Mutational analysis of a minibinder against glycosyl transferase group 1

The target is glycosyl transferase group 1 from Alphaproteobacteria.

Target sequence: MRVGILALSAGLILASLPTASDAQRADNDIFPRSTALQQEGQKAQEAGDLNLAIDLYESALAADPRNRSAIIALAQVARAQGLPGKAIGLYREALVLEPNDVVALTGQGEALADKGALELAREKLAEAQRVCGDKCPQVAALEKTIASSASKRVVAAEVLVPKPVVATVGASNQN

Starting sequence of the 66-residue minibinder: EEEDDDGGKTGPGGIFDTLQQMAIAAKNKDEAALKRLHANRPRSIFGSMSFEDFKAKAKRLARAFA

In silico complex, binder last:
């Protein structure tokens, strides 16, 4: 590790770049068993068996803790079960693995919006926009979720302050 | 390293280490380890889970290792 950055400049010996193979394996080499368990979890989720899906996704993570897709899948199921607090925490763990994961950023934003934490949801939207711009479907979906949640707050506020029916009737009579 | 955190751990090491350590502890029938893991469990994932439910989950995780 002493020659870190300059290792590539070691001249002709770099032809056998064994560090490239190790780095590739360390970065994204998810064990096939973990991927298979995640895929079975997806099938169970599509069949509507959320308990089995959770079990399989957790087993995928036990088989390979770096399977970020399985964590995101768990978060999506937690949100679908009406557990946005759990979903927020699961997305946070995925973001520690990959801070620029747009699916995790926007999913966490959606779970935050579900809880009414619209300021934090907008922060996640801004982070996702910096990574993939406005063209990403996940950014558009989060925007719609935030707008829907904000609209429900406006409607609730309007109900709490009823329109002055007496004033409206008075205006009509004077027309 | 080495010693990342003892408790209140954040980050993927916390959740991932917990799930993997649960599977290992259950495979080894190490109830003391399961009790420690439960006491220090990531609240975002396991929240109010009882120790018995936590232990049952750990046993299912151990079977998934094959």
């Amino acid at each position: 590790m002493r020659v870190g950055i300059l290792a590539l400049s070691a001249g002709l010996i770099l032809a056998s770049l064994p560090t490239a193979s190790d780095a590739q394996r360390a970065d994204n080499d998810i064990f096939p068993r973990s991927t298979a368990l995640q895929q079975e979890g997806q099938k169970a989720q599509e069949a509507g068996d959320l308990n089995l899906a959770i079990d399989l996704y957790e087993s995928a993570l036990a088989a390979d803790p770096r399977n970020r897709s399985a964590i995101i899948a768990l978060a999506q199921v937690a949100r679908a079960q009406g557990l946005p607090g759990k979903a927020i925490g699961l997305y946070r763990e995925a973001l520690v693995l990959e801070p620029n994961d747009v699916v995790a950023l926007t999913g966490q934003g959606e779970a935050l919006a579900d809880k009414g934490a619209l300021e934090l949801a907008r922060e996640k939207l801004a982070e996702a926009q910096r990574v993939c711009g406005d063209k990403c479907p996940q950014v558009a979906a989060l925007e719609k979720t935030i707008a829907s949640s904000a609209s429900k707050r406006v409607v609730a506020a309007e109900v709490l302050v009823p329109k002055p029916v007496v004033a409206t009737v008075g205006a009509s009579n004077q027309n | 390293e080495e010693e990342d955190d003892d408790g209140g751990k954040t980050g993927p090491g916390g959740i991932f280490d917990t799930l993997q350590q649960m599977a290992i502890a259950a495979k080894n029938k190490d109830e003391a380890a399961l009790k420690r893991l439960h006491a220090n469990r990531p609240r975002s994932i396991f929240g109010s889970m009882s120790f018995e439910d936590f232990k049952a989950k750990a046993k299912r995780l151990a079977r998934a290792f094959a």

All structures and effects on binding described here are computed predictions, not laboratory measurements.

1. The first mutant combines L19K in binder helix 2 with L61K in binder helix 4, and is predicted to be very harmful relative to the starting design, which serves as the reference. Binder L61 originally rests against target E58 and S59, while L19 only grazes target E58 and A62. With both lysines present, the binder cannot be placed reliably. Charge may be poorly tolerated at these nonpolar positions, although this mutant does not separate the two effects.

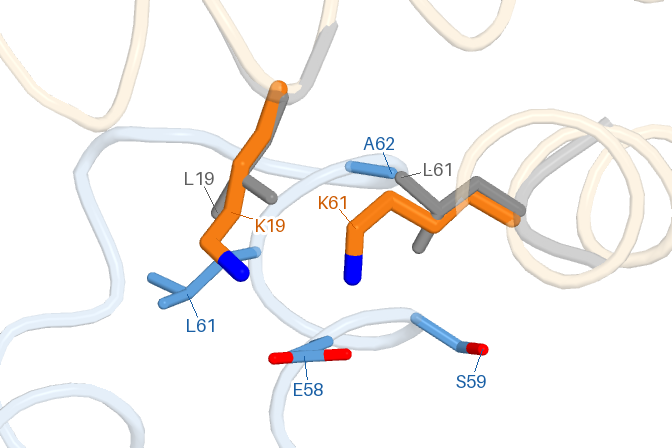
Binder L19K and L61K overlaid on the reference pose, with old side chains in gray, new ones in orange, and target E58, S59, L61 and A62 in blue. Throughout, dashed lines are the polar contacts of just the one model drawn; only those that persist from model to model count as bonds in the text.

2. Pairing S44R in a binder loop with K57S in helix 4 is also predicted to be very harmful. In the reference, S44 lightly touches target K86, and K57 forms a salt bridge with target E58. The mutant has no dependable binding pose. Losing the bridge and placing arginine near a positive target residue are both plausible causes, and neither mutation is kept.

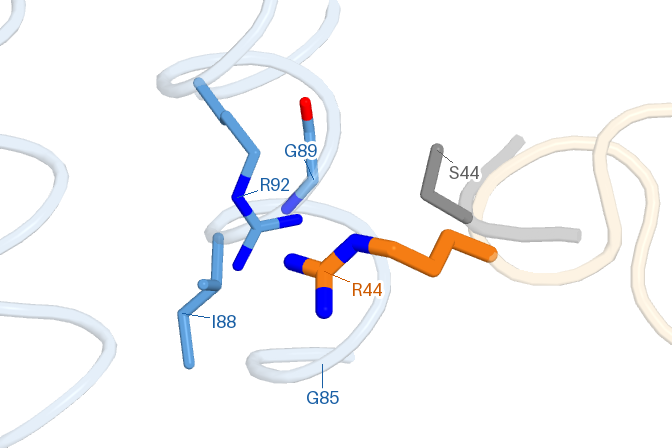
Binder S44R overlaid on the reference pose, with target G85, I88, G89 and R92.

3. F65Y, at the end of binder helix 4, is predicted to be harmless but brings no gain. Tyrosine covers target A62 and A63 just as phenylalanine does, which suggests that this pose has room for the added hydroxyl. The reference retains F65.

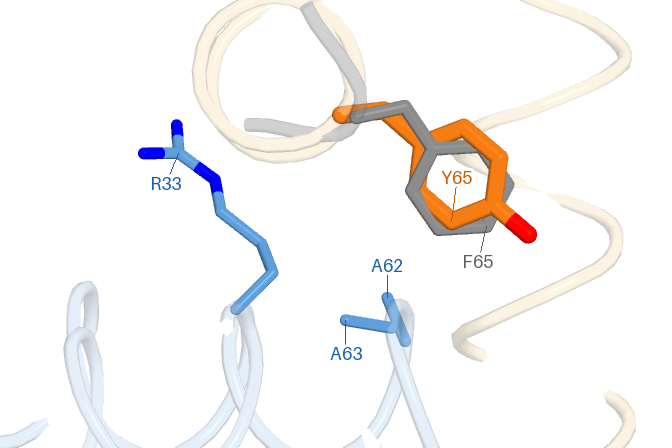
Binder F65Y with target R33, A62 and A63.

4. The prediction for I15L, in binder helix 2, is neutral. Isoleucine has no consistent partner on the target, whereas the differently branched leucine reaches target L90. This nonpolar contact yields no evident advantage, and I15 stays.

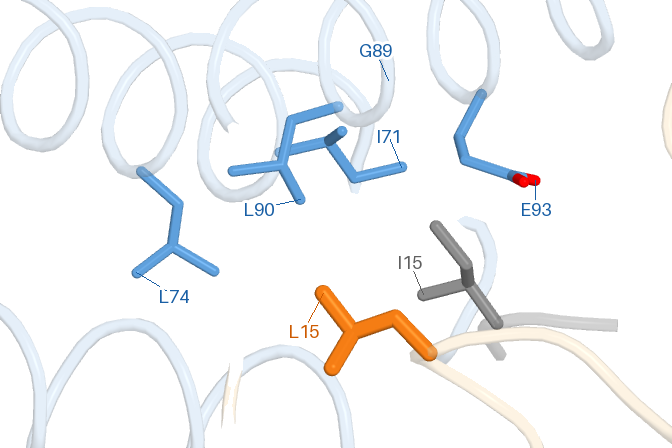
Binder I15L with target I71, L74, G89, L90 and E93.

5. A64G in binder helix 4 is likewise predicted to be harmless. Both alanine and glycine make a hydrogen bond to target R33 through the backbone, which presumably explains why the methyl group is dispensable. With nothing gained, the reference is unchanged.

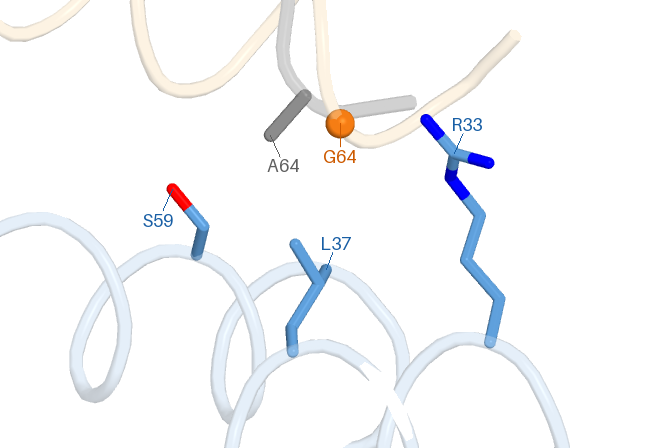
Binder A64G with target R33, L37 and S59.

6. Together, Q20L in binder helix 2 and A66Q at the C-terminus are predicted to be helpful. Q20 lies against target P65, whereas L20 only brushes target A62, and the binder shifts its pose. Position 66 remains in marginal contact with target R33. These sparse contacts do not explain the gain, which may come from the repositioning and cannot be assigned to either mutation alone. The double mutant becomes the reference.

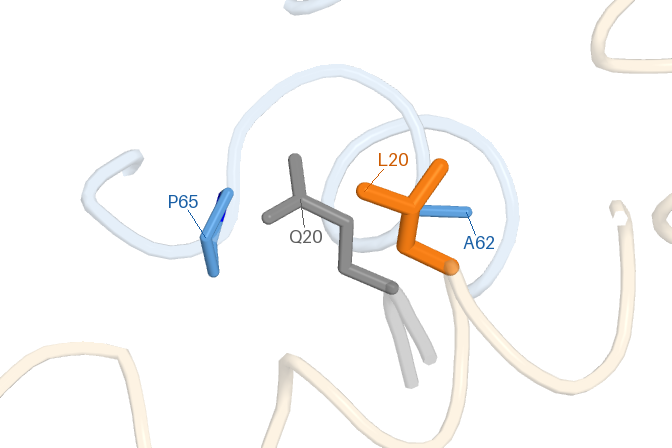
Binder Q20L with target A62 and P65.

7. D17E lengthens an acidic side chain in binder helix 2 and is predicted to be very harmful. Neither residue contacts the target consistently, yet the neighbors are affected: binder F16 loses its packing against target L90 and E93, and binder L19 separates from target A62. The extra methylene may therefore act indirectly, by altering how the helix sits. D17 is retained.

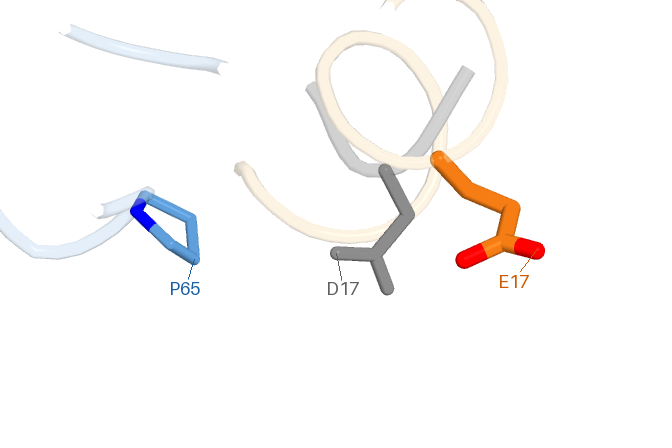
Binder D17E with target P65.

8. The next mutant carries G11V in a binder loop and A64E in helix 4, and its predicted effect is severely harmful. In the reference, G11 skims target E93 and the A64 backbone bonds to target R33. No credible pose emerges for the mutant. Valine could restrict a loop conformation that needs glycine, or glutamate could be too large or too charged for position 64. Both mutations are discarded.

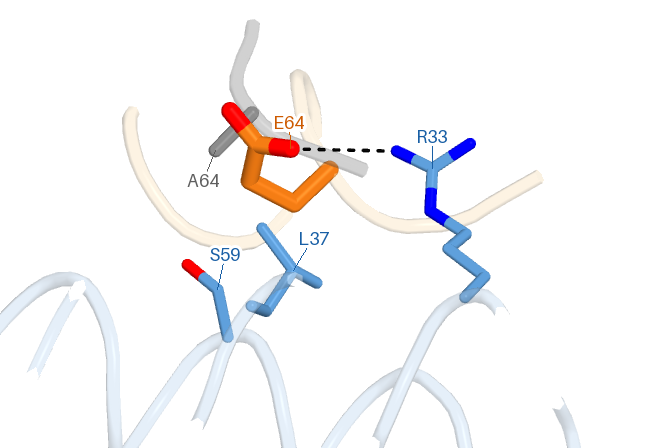
Binder A64E with target R33, L37 and S59.

9. On its own, binder L19K is predicted to be very harmful. In the current reference the leucine packs against target E58 and A62, and its replacement leaves the binder without a reliable placement. Although lysine could in principle pair with E58, nonpolar packing appears to matter more here, and L19 stays.

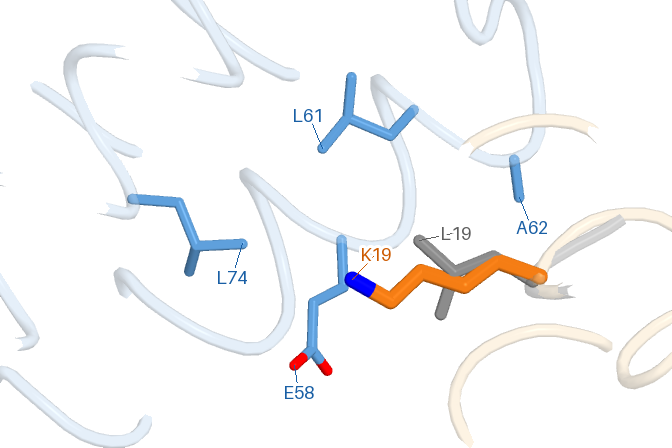
Binder L19K overlaid on the reference pose, with target E58, L61, A62 and L74.

10. A harmful effect is predicted for L20I in binder helix 2. Isoleucine packs against target A62 and P65, where leucine only grazes A62. The pose also shifts, bringing binder I45 against target K86 and binder A64 against target S59, while binder L19 loses target A62. The added contacts seem not to compensate for the rearrangement, and a β-branched residue may also suit the helix less well. The reference keeps L20.

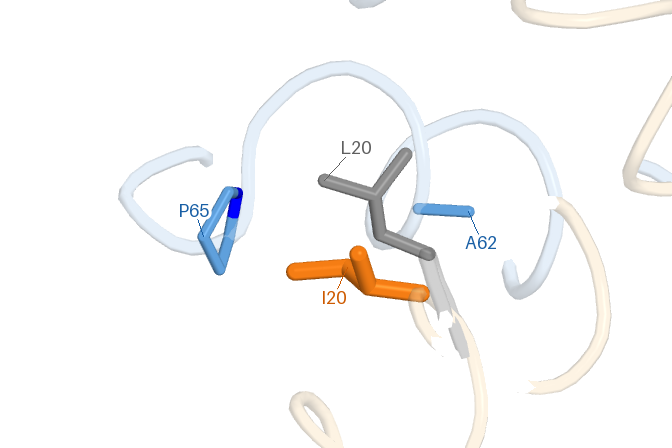
Binder L20I with target A62 and P65.

11. Introducing L61E and F65P into binder helix 4 is predicted to be very harmful. Binder L61 normally covers target E58 and S59, and F65 covers target A62 and A63, but the mutant cannot be positioned with confidence. Glutamate would bring negative charge beside E58, while proline would remove the aromatic ring and could distort the helix end. Either might be responsible, and neither is carried forward.

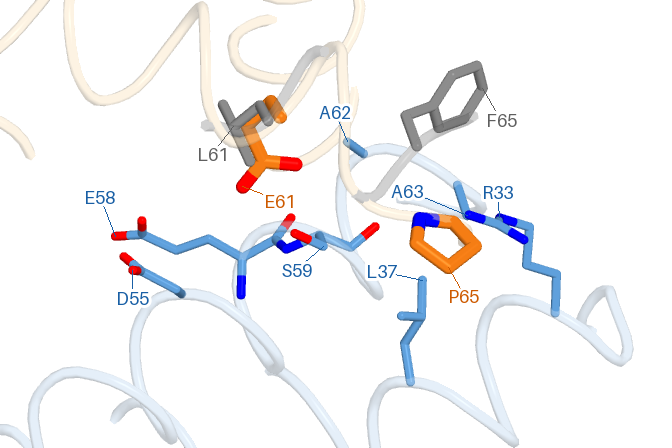
Binder L61E and F65P overlaid on the reference pose, with target R33, L37, D55, E58, S59, A62 and A63.

12. Binder F65Y, now made alongside the inherited L20 and Q66, is predicted to be very harmful. Phenylalanine still sits on target A62 and A63, but the tyrosine mutant has no trustworthy pose and is set aside. Since the same mutation is neutral in the starting design, its effect depends on the background. Perhaps the shifted pose no longer accommodates the hydroxyl.

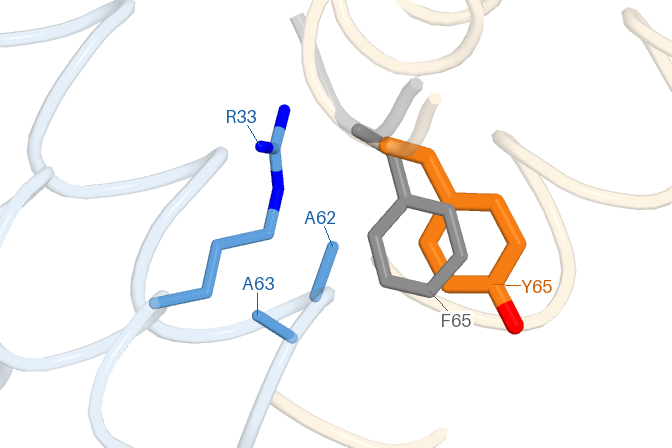
Binder F65Y overlaid on the reference pose, with target R33, A62 and A63.

13. At the same binder position, F65M is predicted to be helpful. Methionine preserves the packing against target A62 and A63, and its backbone gains a hydrogen bond to target R33. A flexible nonpolar chain may fit over these small alanines more easily than a rigid ring does. This mutant becomes the reference.

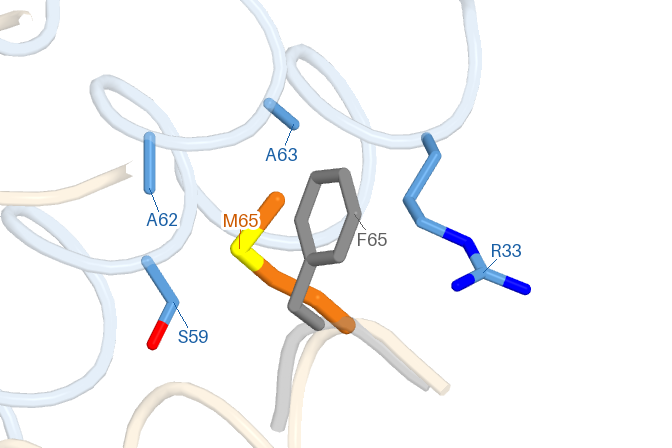
Binder F65M with target R33, S59, A62 and A63.

14. R60K in binder helix 4 is predicted to be very harmful. Arginine both packs against target D55 and forms a salt bridge with it, whereas lysine keeps only the bridge. New packing between binder I45 and target L90 does not rescue the mutant. Positive charge alone thus seems insufficient, possibly because the broad guanidinium group also provides a close fit. R60 is kept.

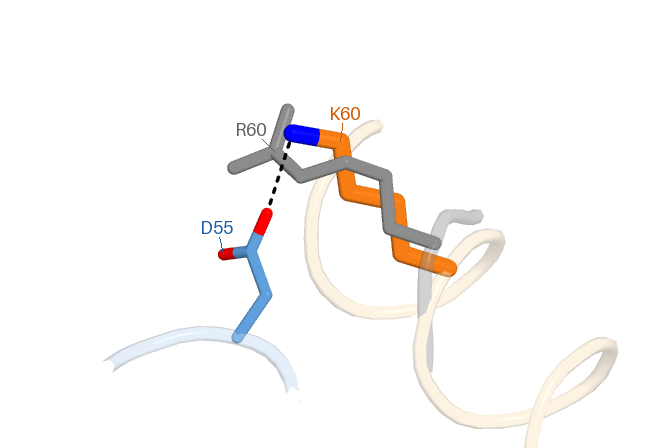
Binder R60K with target D55.

15. The binder loop mutation I45Y is predicted to be helpful. Isoleucine engages target K86 through a backbone hydrogen bond. Tyrosine instead lies against target E58, L74, K86 and L90 and forms a hydrogen bond with E58. A ring with a polar tip plausibly suits this mixture of leucines and charged residues. The gain apparently outweighs the loss of binder L19 packing against target A62 and of a salt bridge between binder K57 and target D55. Y45 joins the reference.

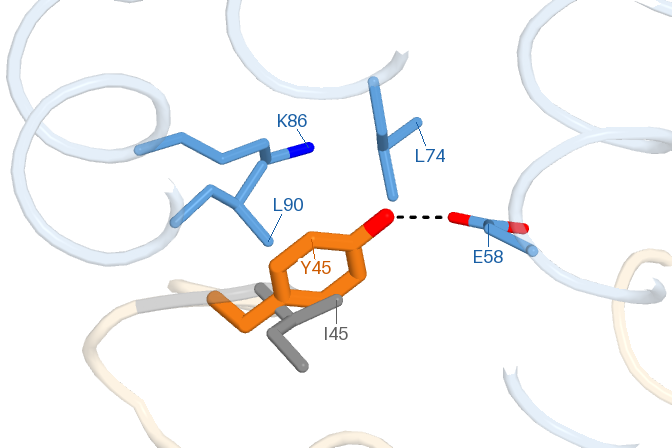
Binder I45Y with target E58, L74, K86 and L90.

16. For L61W in binder helix 4, the prediction is strongly harmful. Tryptophan contacts target E58 and S59 as leucine does, but packing is lost between binder L20 and target A62, and between binder K57 and target E58. K57 does regain its salt bridge to target D55. The bulky indole may disturb the surrounding fit, and the leucine stays.

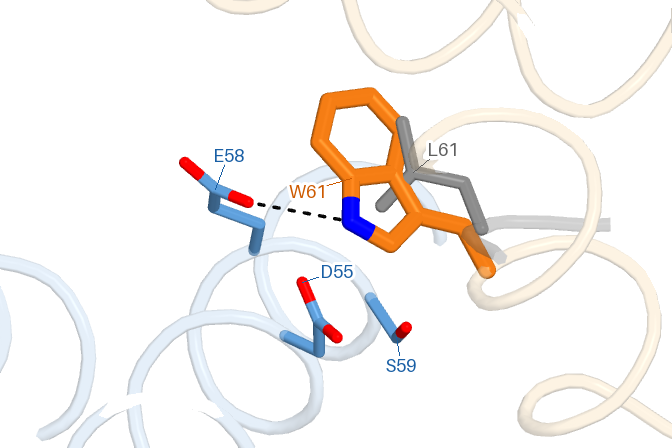
Binder L61W with target D55, E58 and S59.

The best design of the series is mutant 15, which carries Q20L, I45Y, F65M and A66Q. Its interface is modelled with confidence, and it is predicted to be a far better binder than the starting design.

Final sequence: EEEDDDGGKTGPGGIFDTLLQMAIAAKNKDEAALKRLHANRPRSYFGSMSFEDFKAKAKRLARAMQ

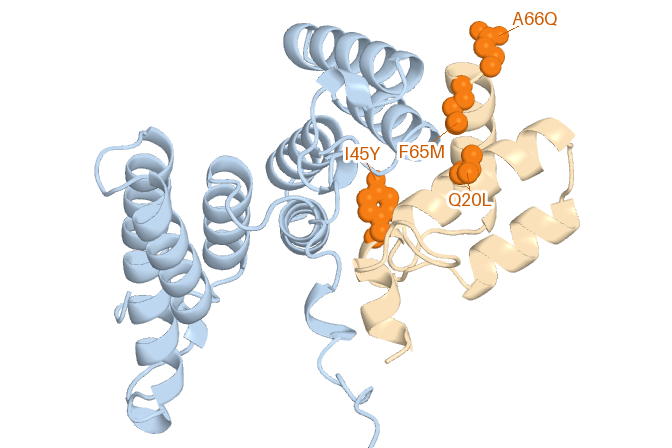
The whole final complex, with the target in pale blue, the binder in pale orange, and the side chains changed by Q20L, I45Y, F65M and A66Q as orange spheres.

Overall, the predictions favor a binder that combines nonpolar packing with basic residues directed at the target's acidic side chains. In binder helix 2, the aromatic F16 spans target L61, P65, I71, L90 and E93, while leucines 19 and 20 meet target E58 and A62, respectively. At loop position 45, tyrosine is preferred, reaching target L74, K86 and L90 while bonding to E58. In helix 4, K57 pairs with target E58 and R60 with target D55, although only the arginine is tested in isolation. The favored design also has leucine at 61 against target E58 and S59, a small residue at 64 whose backbone bonds to target R33, and methionine at 65 over target S59, A62 and A63.

The predictions disfavor lysine at binder positions 19 and 60, glutamate at 17, isoleucine at 20, tryptophan at 61, and tyrosine at 65 once L20 and Q66 are present. Charge at 61, and the mutations G11V, S44R, K57S, A64E and F65P, also warrant caution, but each appears only in a double mutant, so their individual costs remain uncertain.